# Mutations in a minibinder against 5-formyltetrahydrofolate cyclo-ligase

The target is 5-formyltetrahydrofolate cyclo-ligase from *Mycoplasma genitalium*.

Target sequence: MVDKNSLRKLMLLKRAELNDLEKSHLDQKINQKLMAFLITRPTIKNLALYIPIKNEVAFLDNFLDFLKLNKITSCFPSIVDQFNMKFIDQNNNEINPNDIDCFFIPLLAFNKANHRIGFGKGYYDRYLSLTSKKQLKIGIAYDFQYAEFTNDPWDYQLDLIICNG

Starting binder sequence: SPTEDEFRDMMEEQMDLANAEFEKLAAAETSEQFAAAYKLASKYLNAQQKIVWKSGGLAELEKQHDAQEQKFKAFYLEHLRKN

Structure prediction before any mutation:
């Protein structure tokens, strides 16, 4: 059994060691896949993004322009308290969990069963428990963030991982 | 192995470095200025996270780092709103 904290540290280091050209290239490939994913799913109108931090996959200007052109409304996570988060639009209005069609979810590691390892605070696991299976949960990662690990029984399983590979 | 005081000093240094970049994010007038500050802020936030983990998750350090993340995210969202 692999230690999840060791995986978190390893993957944070690997992301931080990407140079500008490598990160730009990988982010471009991933953003093209995000747009391709959305094009085939026109019923996705309300999309939960994340705020890229600590070398997470960035959302590039052409992707953000694509969302506007396709009338896809974006929302972002906001911490409510030590246990809970919510999603807000660009005007800071809270979005009802049931109104979000698709979530793009950040992670430090993922496995073959589409489980994720995050920073260990459980915000996404708790928030996603409020959602139904019809709302898509898509992990966004670099392919080097793949790892073999056993999930906990309570960890939320994602629908798909979109990566550069 | 660092003492708790040494971890506090290390965290304070990374927070000072990050705060300087957060000020540049707020002042950014071009995409290049924003991207440069974002890159350095990300570097210092990564360093803060490593300090928290190396300390064994000292609650004070974790709270300080969480506040730094929220500050960064606020500036990021403000940039998106303006542009």
């Amino acid at each position: 059994m692999v230690d999840k904290n060791s995986l978190r540290k390893l993957m944070l280091l690997k992301r931080a060691e990407l140079n500008d050209l490598e990160k730009s290239h990988l982010d471009q490939k991933i953003n093209q896949k995000l747009m391709a994913f959305l094009i085939t799913r026109p019923t996705i109108k309300n999309l939960a993004l994340y705020i890229p931090i600590k070398n997470e996959v960035a959302f590039l200007d052409n992707f953000l322009d694509f969302l506007k052109l396709n009338k896809i409304t974006s929302c972002f996570p906001s911490i409510v308290d030590q246990f809970n988060m919510k999603f807000i639009d660009q005007n800071n209005n809270e979005i009802n969990p049931n109104d979000i069609d698709c979530f793009f979810i950040p992670l430090l590691a993922f496995n073959k069963a589409n489980h994720r390892i995050g920073f260990g605070k459980g915000y996404y696991d708790r928030y996603l428990s409020l959602t139904s299976k019809k709302q898509l949960k898509i992990g966004i990662a670099y392919d080097f963030q793949y790892a073999e690990f056993t999930n906990d029984p309570w960890d939320y399983q994602l629908d798909l991982i979109i990566c550069n590979g | 192995s660092p003492t708790e005081d040494e971890f506090r000093d290390m965290m304070e240094e990374q927070m000072d470095l990050a705060n300087a970049e957060f000020e540049k994010l707020a002042a950014a007038e071009t995409s290049e200025q924003f991207a440069a500050a974002y890159k350095l802020a990300s570097k210092y936030l990564n360093a803060q996270q490593k300090i928290v983990w190396k300390s064994g998750g000292l609650a004070e350090l974790e709270k300080q780092h969480d506040a730094q993340e929220q500050k960064f995210k606020a500036f990021y969202l403000e940039h998106l709103r303006k542009n």

All structures and binding effects described here come from computational prediction, not laboratory measurement.

## p.Trp53Val/p.His65Trp

Computed against the starting design, the first parent sequence, p.Trp53Val/p.His65Trp is strongly negative for binding. In the parent, Trp53 on helix 2 lies against target Arg8, Lys9, Leu12 and Phe119, while His65 on helix 3 hydrogen-bonds to target Lys54. The variant cannot be placed reliably on the target. Lost aromatic surface, added bulk or both may be responsible, and the parent is retained.

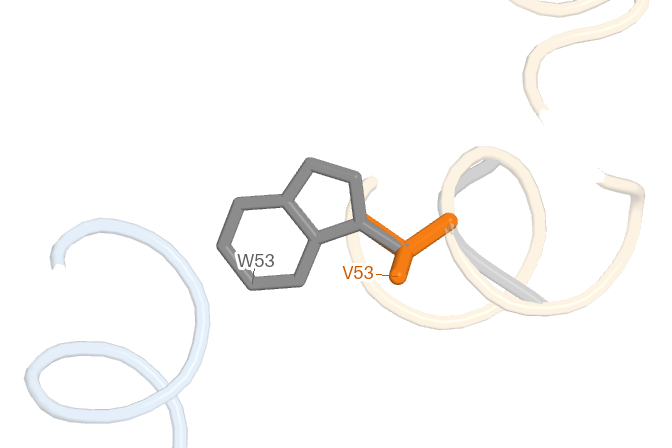
Binder p.Trp53Val with the old binder overlaid on the new pose, old side chain gray and new orange; target residues, blue elsewhere, are too distant to draw. These views use one predicted model apiece and draw its polar contacts as dashes; the discussion ignores those that don't recur across predictions.

## p.His65Gln/p.Lys73Val

Consider p.His65Gln/p.Lys73Val, which is predicted to worsen binding greatly. On helix 3, Gln65 only grazes target Lys54, where histidine makes a hydrogen bond. Binder Lys73 spans target Ile51 and Ile53, but the shorter valine reaches only Ile51. Either loss could matter, and neither mutation is kept.

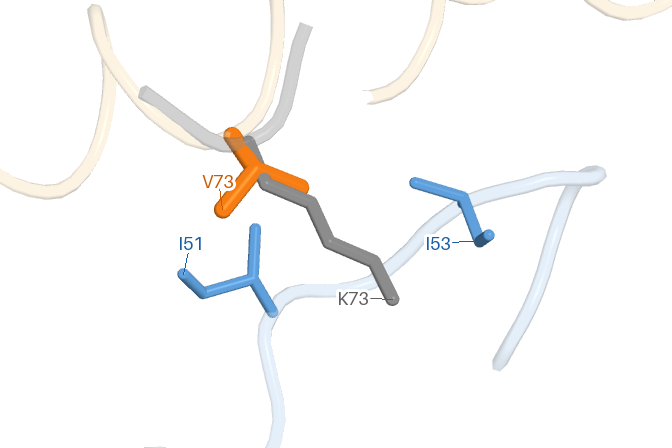
Binder p.Lys73Val with target Ile51 and Ile53.

## p.Ala20Val/p.Lys50Val

Under p.Ala20Val/p.Lys50Val, the interface is expected to become stronger. Position 20 on helix 1 makes no lasting target contact as either residue, and position 50 on helix 2 trades a faint contact with target Leu13 for one with Leu12. Binder Asn46 even loses its hydrogen bond to target Asn55, so the contacts do not explain the gain. This variant becomes the parent sequence.

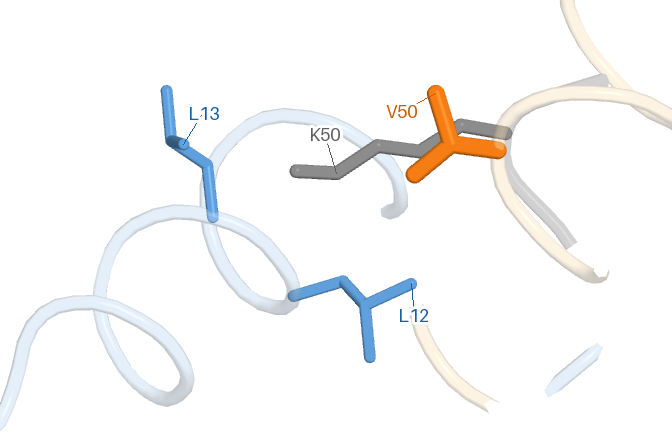
Binder p.Lys50Val with target Leu12 and Leu13.

## p.Tyr38Ile/p.Asn46Lys

The p.Tyr38Ile/p.Asn46Lys variant is predicted to bind far worse. On helix 2, isoleucine cannot reproduce the hydrogen bond from Tyr38 to the backbone of target Pro52. Whereas binder Asn46 rests against target Leu12 and Lys54, the longer lysine bonds to the backbone of target Ala16 and Leu18. The binder shifts, perhaps because its anchor points have changed, and the variant is dropped.

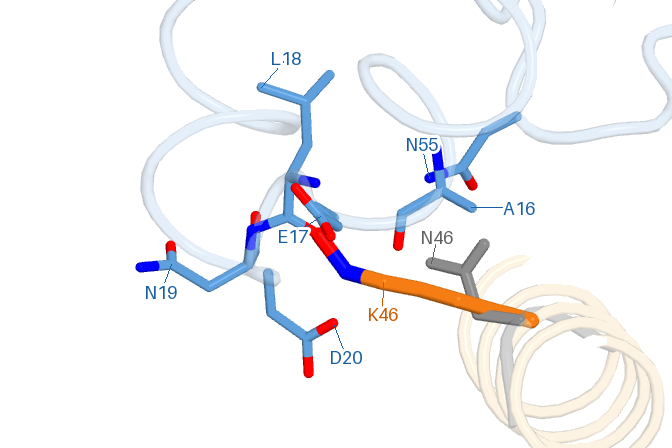
Binder p.Asn46Lys, with the old binder overlaid on the new pose, near target Ala16, Glu17 and Leu18.

## p.Phe7Leu

Computed against the parent sequence, p.Phe7Leu is essentially flat for binding. Neither side chain at this helix 1 position steadily engages the target, which probably explains why the smaller hydrophobic residue is tolerated. Binder Phe7 stays.

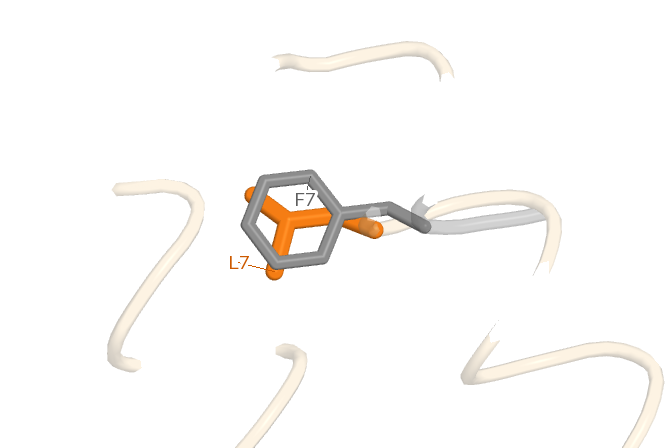
Binder p.Phe7Leu, with no target residue near enough to draw.

## p.Pro2Leu/p.Glu62Lys

Consider p.Pro2Leu/p.Glu62Lys, which worsens modelled binding. Binder position 2, in a loop, has no stable target contact before or after. Glu62 on helix 3 forms a salt bridge with target Lys121, and lysine loses this contact. Charge reversal is the likelier cause, although it is not tested alone. The parent stands.

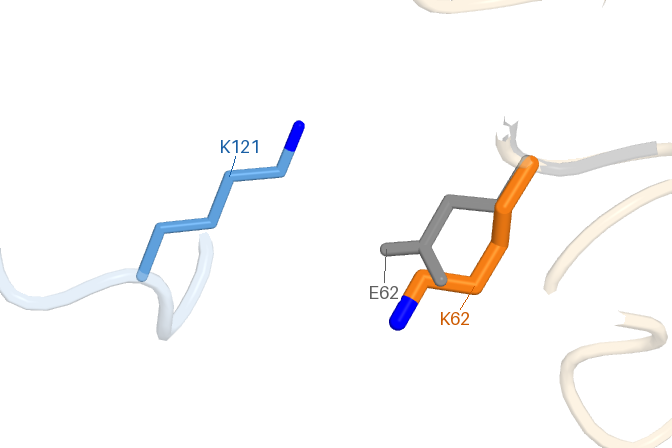
Binder p.Glu62Lys with target Lys121.

## p.Lys39Arg/p.Trp53Asp

Under p.Lys39Arg/p.Trp53Asp, the predicted interface becomes weaker. Arg39 on helix 2 preserves the salt bridge to target Asp20. The small, charged Asp53, however, gives up the tryptophan's contacts with target Arg8, Lys9, Leu12 and Phe119, which plausibly accounts for the decline. Both mutations are discarded.

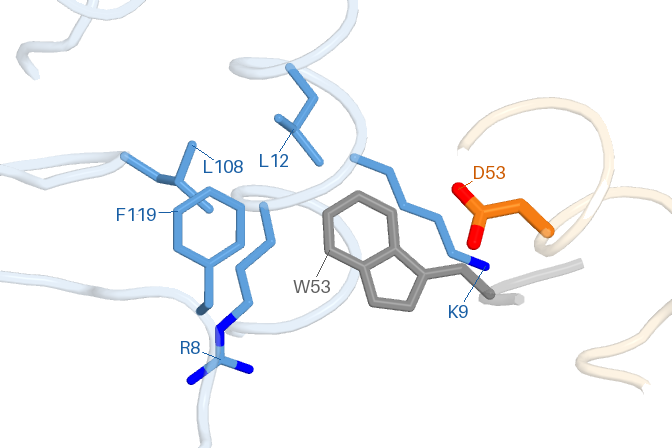
Binder p.Trp53Asp with target Arg8, Lys9, Leu12, Leu108 and Phe119.

## p.Trp53Arg

For the p.Trp53Arg variant, predicted binding is far worse. Of the tryptophan's target partners, arginine retains only Leu12, and binder Ser42 and Gln49 lose their hydrogen bonds to target Lys54. This single mutation suggests that a flexible cation cannot replace a broad ring lying among hydrophobic and basic side chains. Binder Trp53 stays.

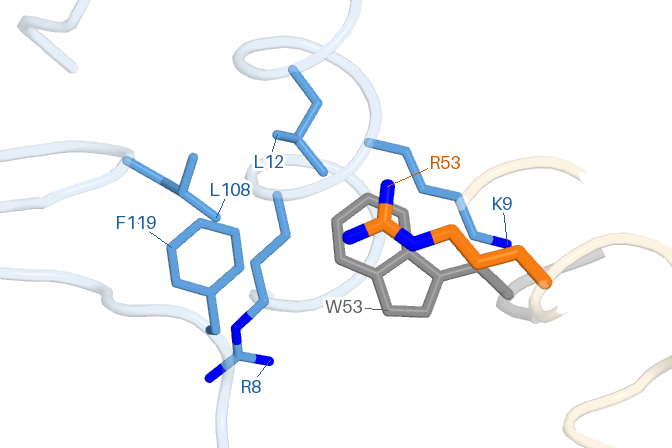
Binder p.Trp53Arg with target Arg8, Lys9, Leu12, Leu108 and Phe119.

## p.Gln49Trp/p.Tyr76Leu

The computed effect of p.Gln49Trp/p.Tyr76Leu on binding is strongly negative. In the parent, Gln49 on helix 2 contacts target Leu12 and Phe119 and hydrogen-bonds to target Lys54, while Tyr76 on helix 3 covers target Ile51 and Pro52. No dependable binding arrangement emerges for the variant, so its contacts cannot be read. It is set aside.

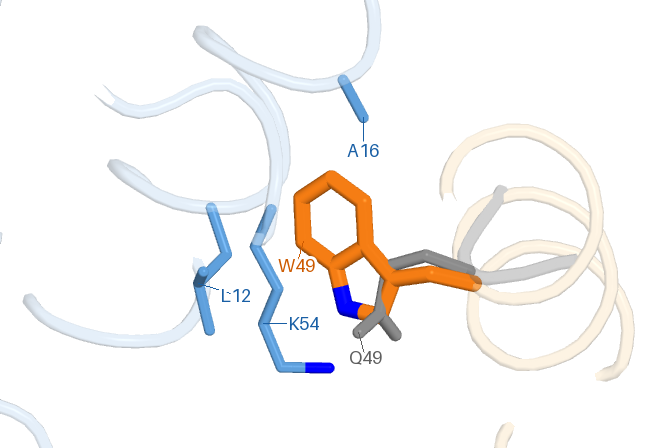
Binder p.Gln49Trp, with the old binder overlaid on the new pose, near target Leu12, Ala16 and Lys54.

## p.Lys73Ile

Consider p.Lys73Ile, which is expected to worsen binding. Like valine, isoleucine holds target Ile51 but loses Ile53. The reach of lysine's long carbon chain seems to matter more here than greater hydrophobicity. The salt bridge from binder Glu62 to target Lys121 also disappears, and the parent keeps Lys73.

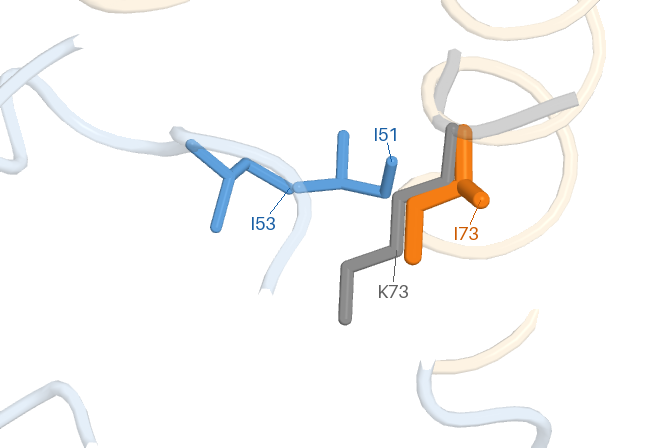
Binder p.Lys73Ile with target Ile51 and Ile53.

## p.Gln49Val/p.Gln70Val

Under p.Gln49Val/p.Gln70Val, the modelled interface becomes much weaker. Binder Val49 touches target Lys54 without the glutamine's hydrogen bond and no longer reaches target Leu12 or Phe119. On helix 3, Val70 loses only a marginal contact with target Ile79. Position 49 is therefore the more probable cause, though not an isolated one. Neither mutation is kept.

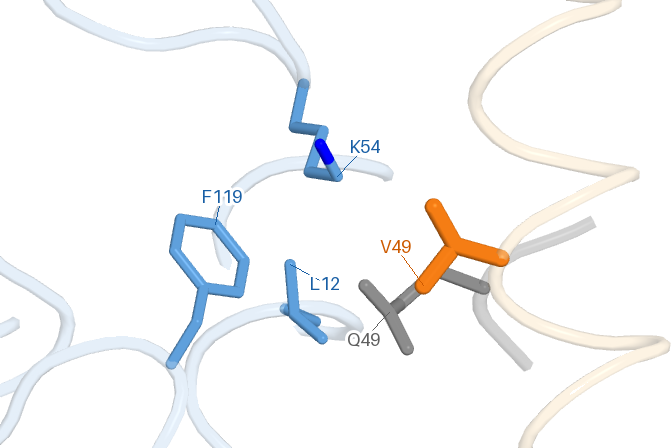
Binder p.Gln49Val with target Leu12, Lys54 and Phe119.

## p.Asn46Thr

The p.Asn46Thr variant is predicted to bind better. This helix 2 residue stays against target Leu12 and lets go of target Lys54. Threonine's methyl group may suit the leucine better than an amide does, although no new contact accounts for the improvement. The variant becomes the parent sequence.

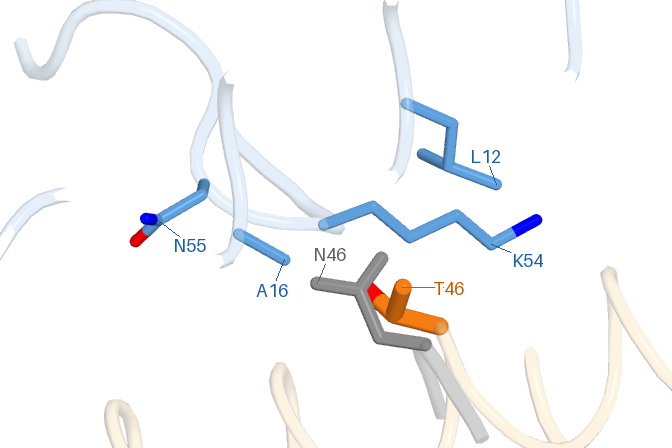
Binder p.Asn46Thr with target Leu12, Ala16, Lys54 and Asn55.

## p.Trp53Arg/p.Lys54Tyr

Computed against the new parent, p.Trp53Arg/p.Lys54Tyr is strongly negative for binding. Binder Arg53 hydrogen-bonds to the backbone of target Phe119, but leaves target Leu12 and brings its positive charge close to target Arg8. Next along helix 2, Tyr54 meets target Lys9 more fully than lysine does. The result resembles that of p.Trp53Arg alone, and the pair is dropped.

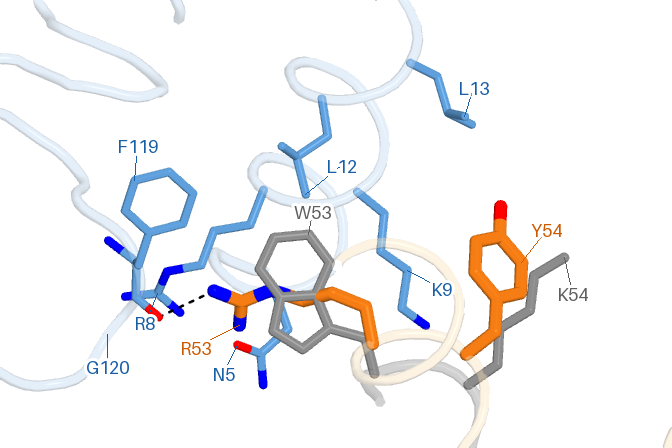
Binder p.Trp53Arg/p.Lys54Tyr with target residues including Arg8, Lys9, Leu12 and Phe119.

## p.Thr46Asp

Consider p.Thr46Asp, which sharply worsens predicted binding. Aspartate keeps the contact with target Leu12 and adds target Lys54, so lost contacts are not the explanation. Since the similarly sized asparagine has the same partners and fares better, the cost may lie in partly burying a charge beside leucine. Binder Thr46 stays.

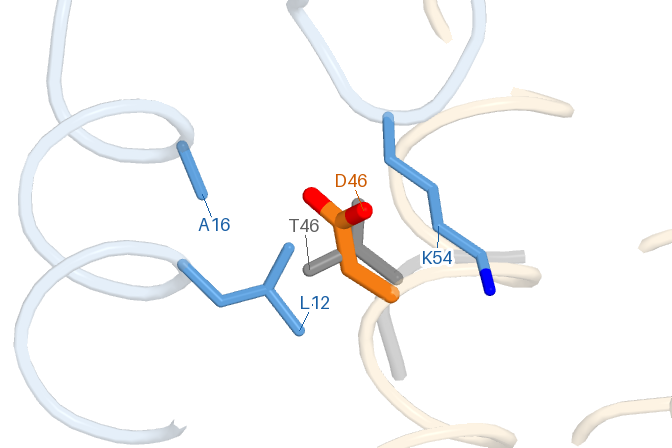
Binder p.Thr46Asp with target Leu12, Ala16 and Lys54.

## p.His65Gly/p.Tyr76Ile

Under p.His65Gly/p.Tyr76Ile, the interface is predicted to become far weaker. Glycine removes the hydrogen bond to target Lys54 and may loosen helix 3. Binder Ile76 keeps target Ile51 but not Pro52, a residue well suited to an aromatic partner. Binder Tyr38 and Lys39 also lose their polar links to the target. The parent is retained.

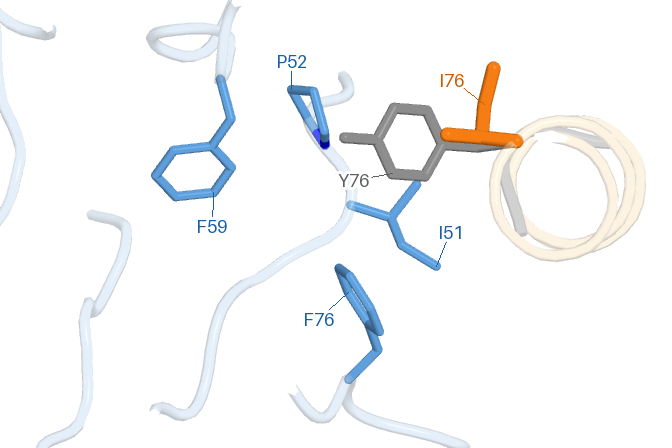
Binder p.Tyr76Ile with target Ile51, Pro52, Phe59 and Phe76.

## p.His65Trp/p.Leu77Met

For the p.His65Trp/p.Leu77Met variant, modelled binding is far worse. On helix 3, Met77 preserves leucine's contacts with target Ile51 and Phe76. Binder Trp65 leans on target Lys54 without a hydrogen bond, and binder Asp66 loses its salt bridge to target Lys121. This points to position 65 without proving it, and neither mutation is kept.

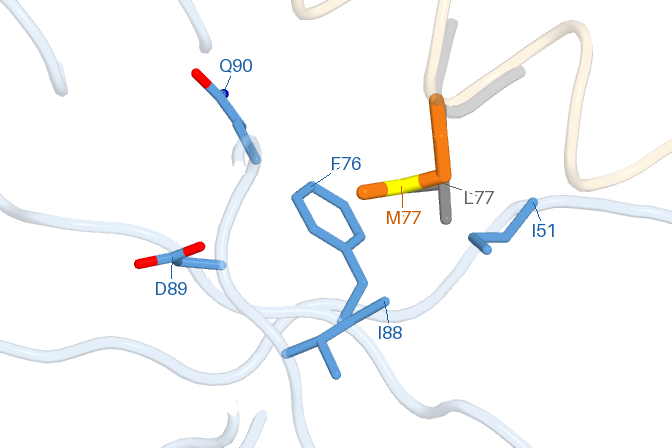
Binder p.Leu77Met with target residues including Ile51, Phe76 and Ile88.

## p.Trp53Arg/p.Gln70Asn

Relative to the parent sequence, p.Trp53Arg/p.Gln70Asn is computed to be strongly negative for binding. Binder Arg53 again sits by the like-charged target Arg8 and loses the tryptophan's other partners. The shorter Asn70 only brushes target Ile79, against which glutamine rests. The arginine could suffice to explain the decline, and the parent stands.

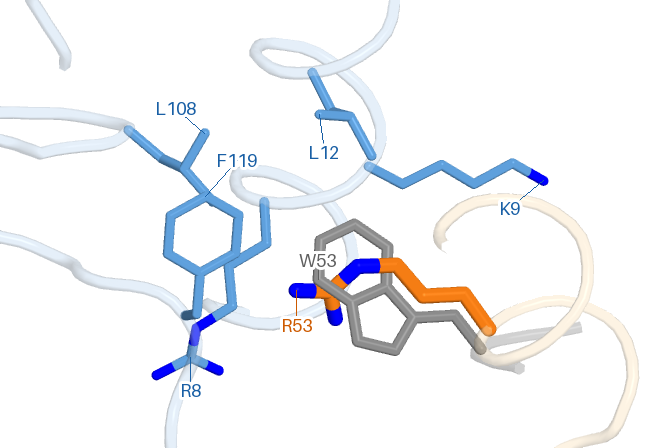
Binder p.Trp53Arg with target Arg8, Lys9, Leu12, Leu108 and Phe119.

## p.Leu45Glu

Consider p.Leu45Glu, which is predicted to worsen binding slightly. Both side chains at this helix 2 position lie against target Lys54, but glutamate forms no salt bridge with it. The added charge apparently earns nothing in return, so binder Leu45 stays.

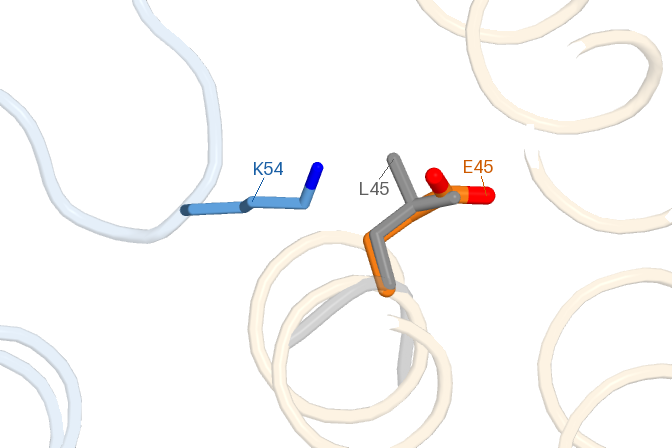
Binder p.Leu45Glu with target Lys54.

## p.Ser42Asp/p.Lys54Asp

Under p.Ser42Asp/p.Lys54Asp, the interface is expected to become stronger. On helix 2, Asp42 keeps serine's hydrogen bonds to the backbone of target Lys54 and Asn55 and adds close contact with target Ile53 and Lys54. Binder position 54 turns a glancing approach to target Lys9 into a salt bridge. Either mutation may supply the gain, and both are carried forward.

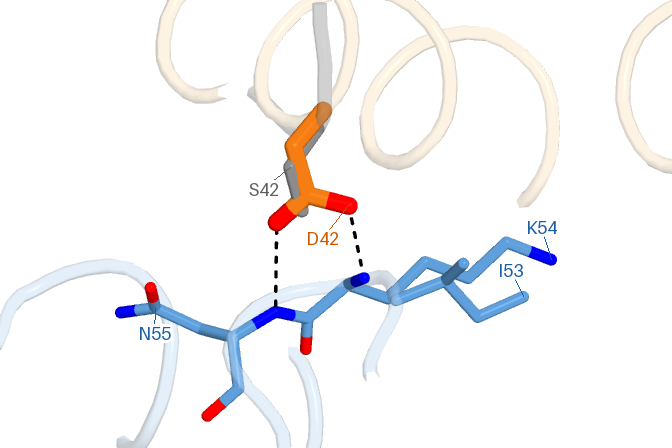
Binder p.Ser42Asp with target Ile53, Lys54 and Asn55.

## p.Ala20Val/p.Ser42Asp/p.Asn46Thr/p.Lys50Val/p.Lys54Asp

The best design overall combines these mutations. Its interface is modelled with confidence, and it is predicted to bind far better than the starting design.

Final binder sequence: SPTEDEFRDMMEEQMDLANVEFEKLAAAETSEQFAAAYKLADKYLTAQQVIVWDSGGLAELEKQHDAQEQKFKAFYLEHLRKN

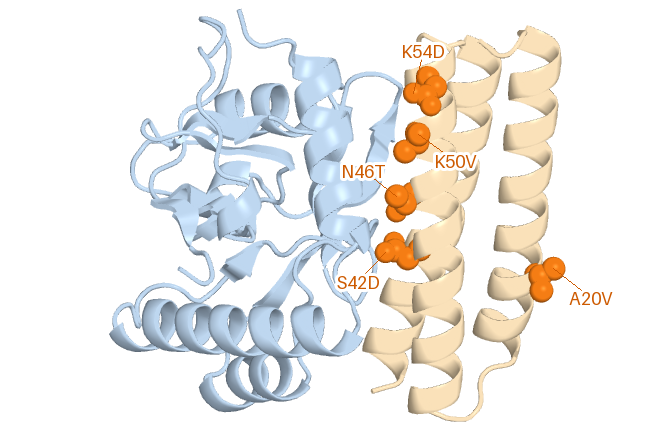
The final complex, target pale blue and binder pale orange, with side chains that differ from the start as orange spheres.

## What this target wants from a binder

On helix 2, the predictions favor tryptophan at position 53, covering target Arg8, Lys9, Leu12, Leu108 and Phe119, and a small, neutral threonine at 46 beside target Leu12. Binder Gln49 offers both reach and a hydrogen bond to target Lys54. Aspartates at 42 and 54 are favored as a pair, facing target backbone and target Lys9 respectively. Binder Tyr38 and Lys39 add polar links to target Pro52 and Asp20.

On helix 3, the favored design meets target Lys54 with His65 and Glu69, and target Lys121 with the acidic Glu62 and Asp66. Binder Phe72, Lys73, Tyr76, Leu77 and Leu80 supply rings and carbon chains for the hydrophobic patch of target Ile51, Pro52, Ile53 and Phe76. Of these binder positions, only 73 is tested alone; support for the rest comes from paired mutations or contacts.

The predictions disfavor arginine at binder position 53, aspartate at 46 and shorter, branched residues at 73. Less directly, they advise against a positive charge at 62 and against replacing binder Gln49, His65 or Tyr76.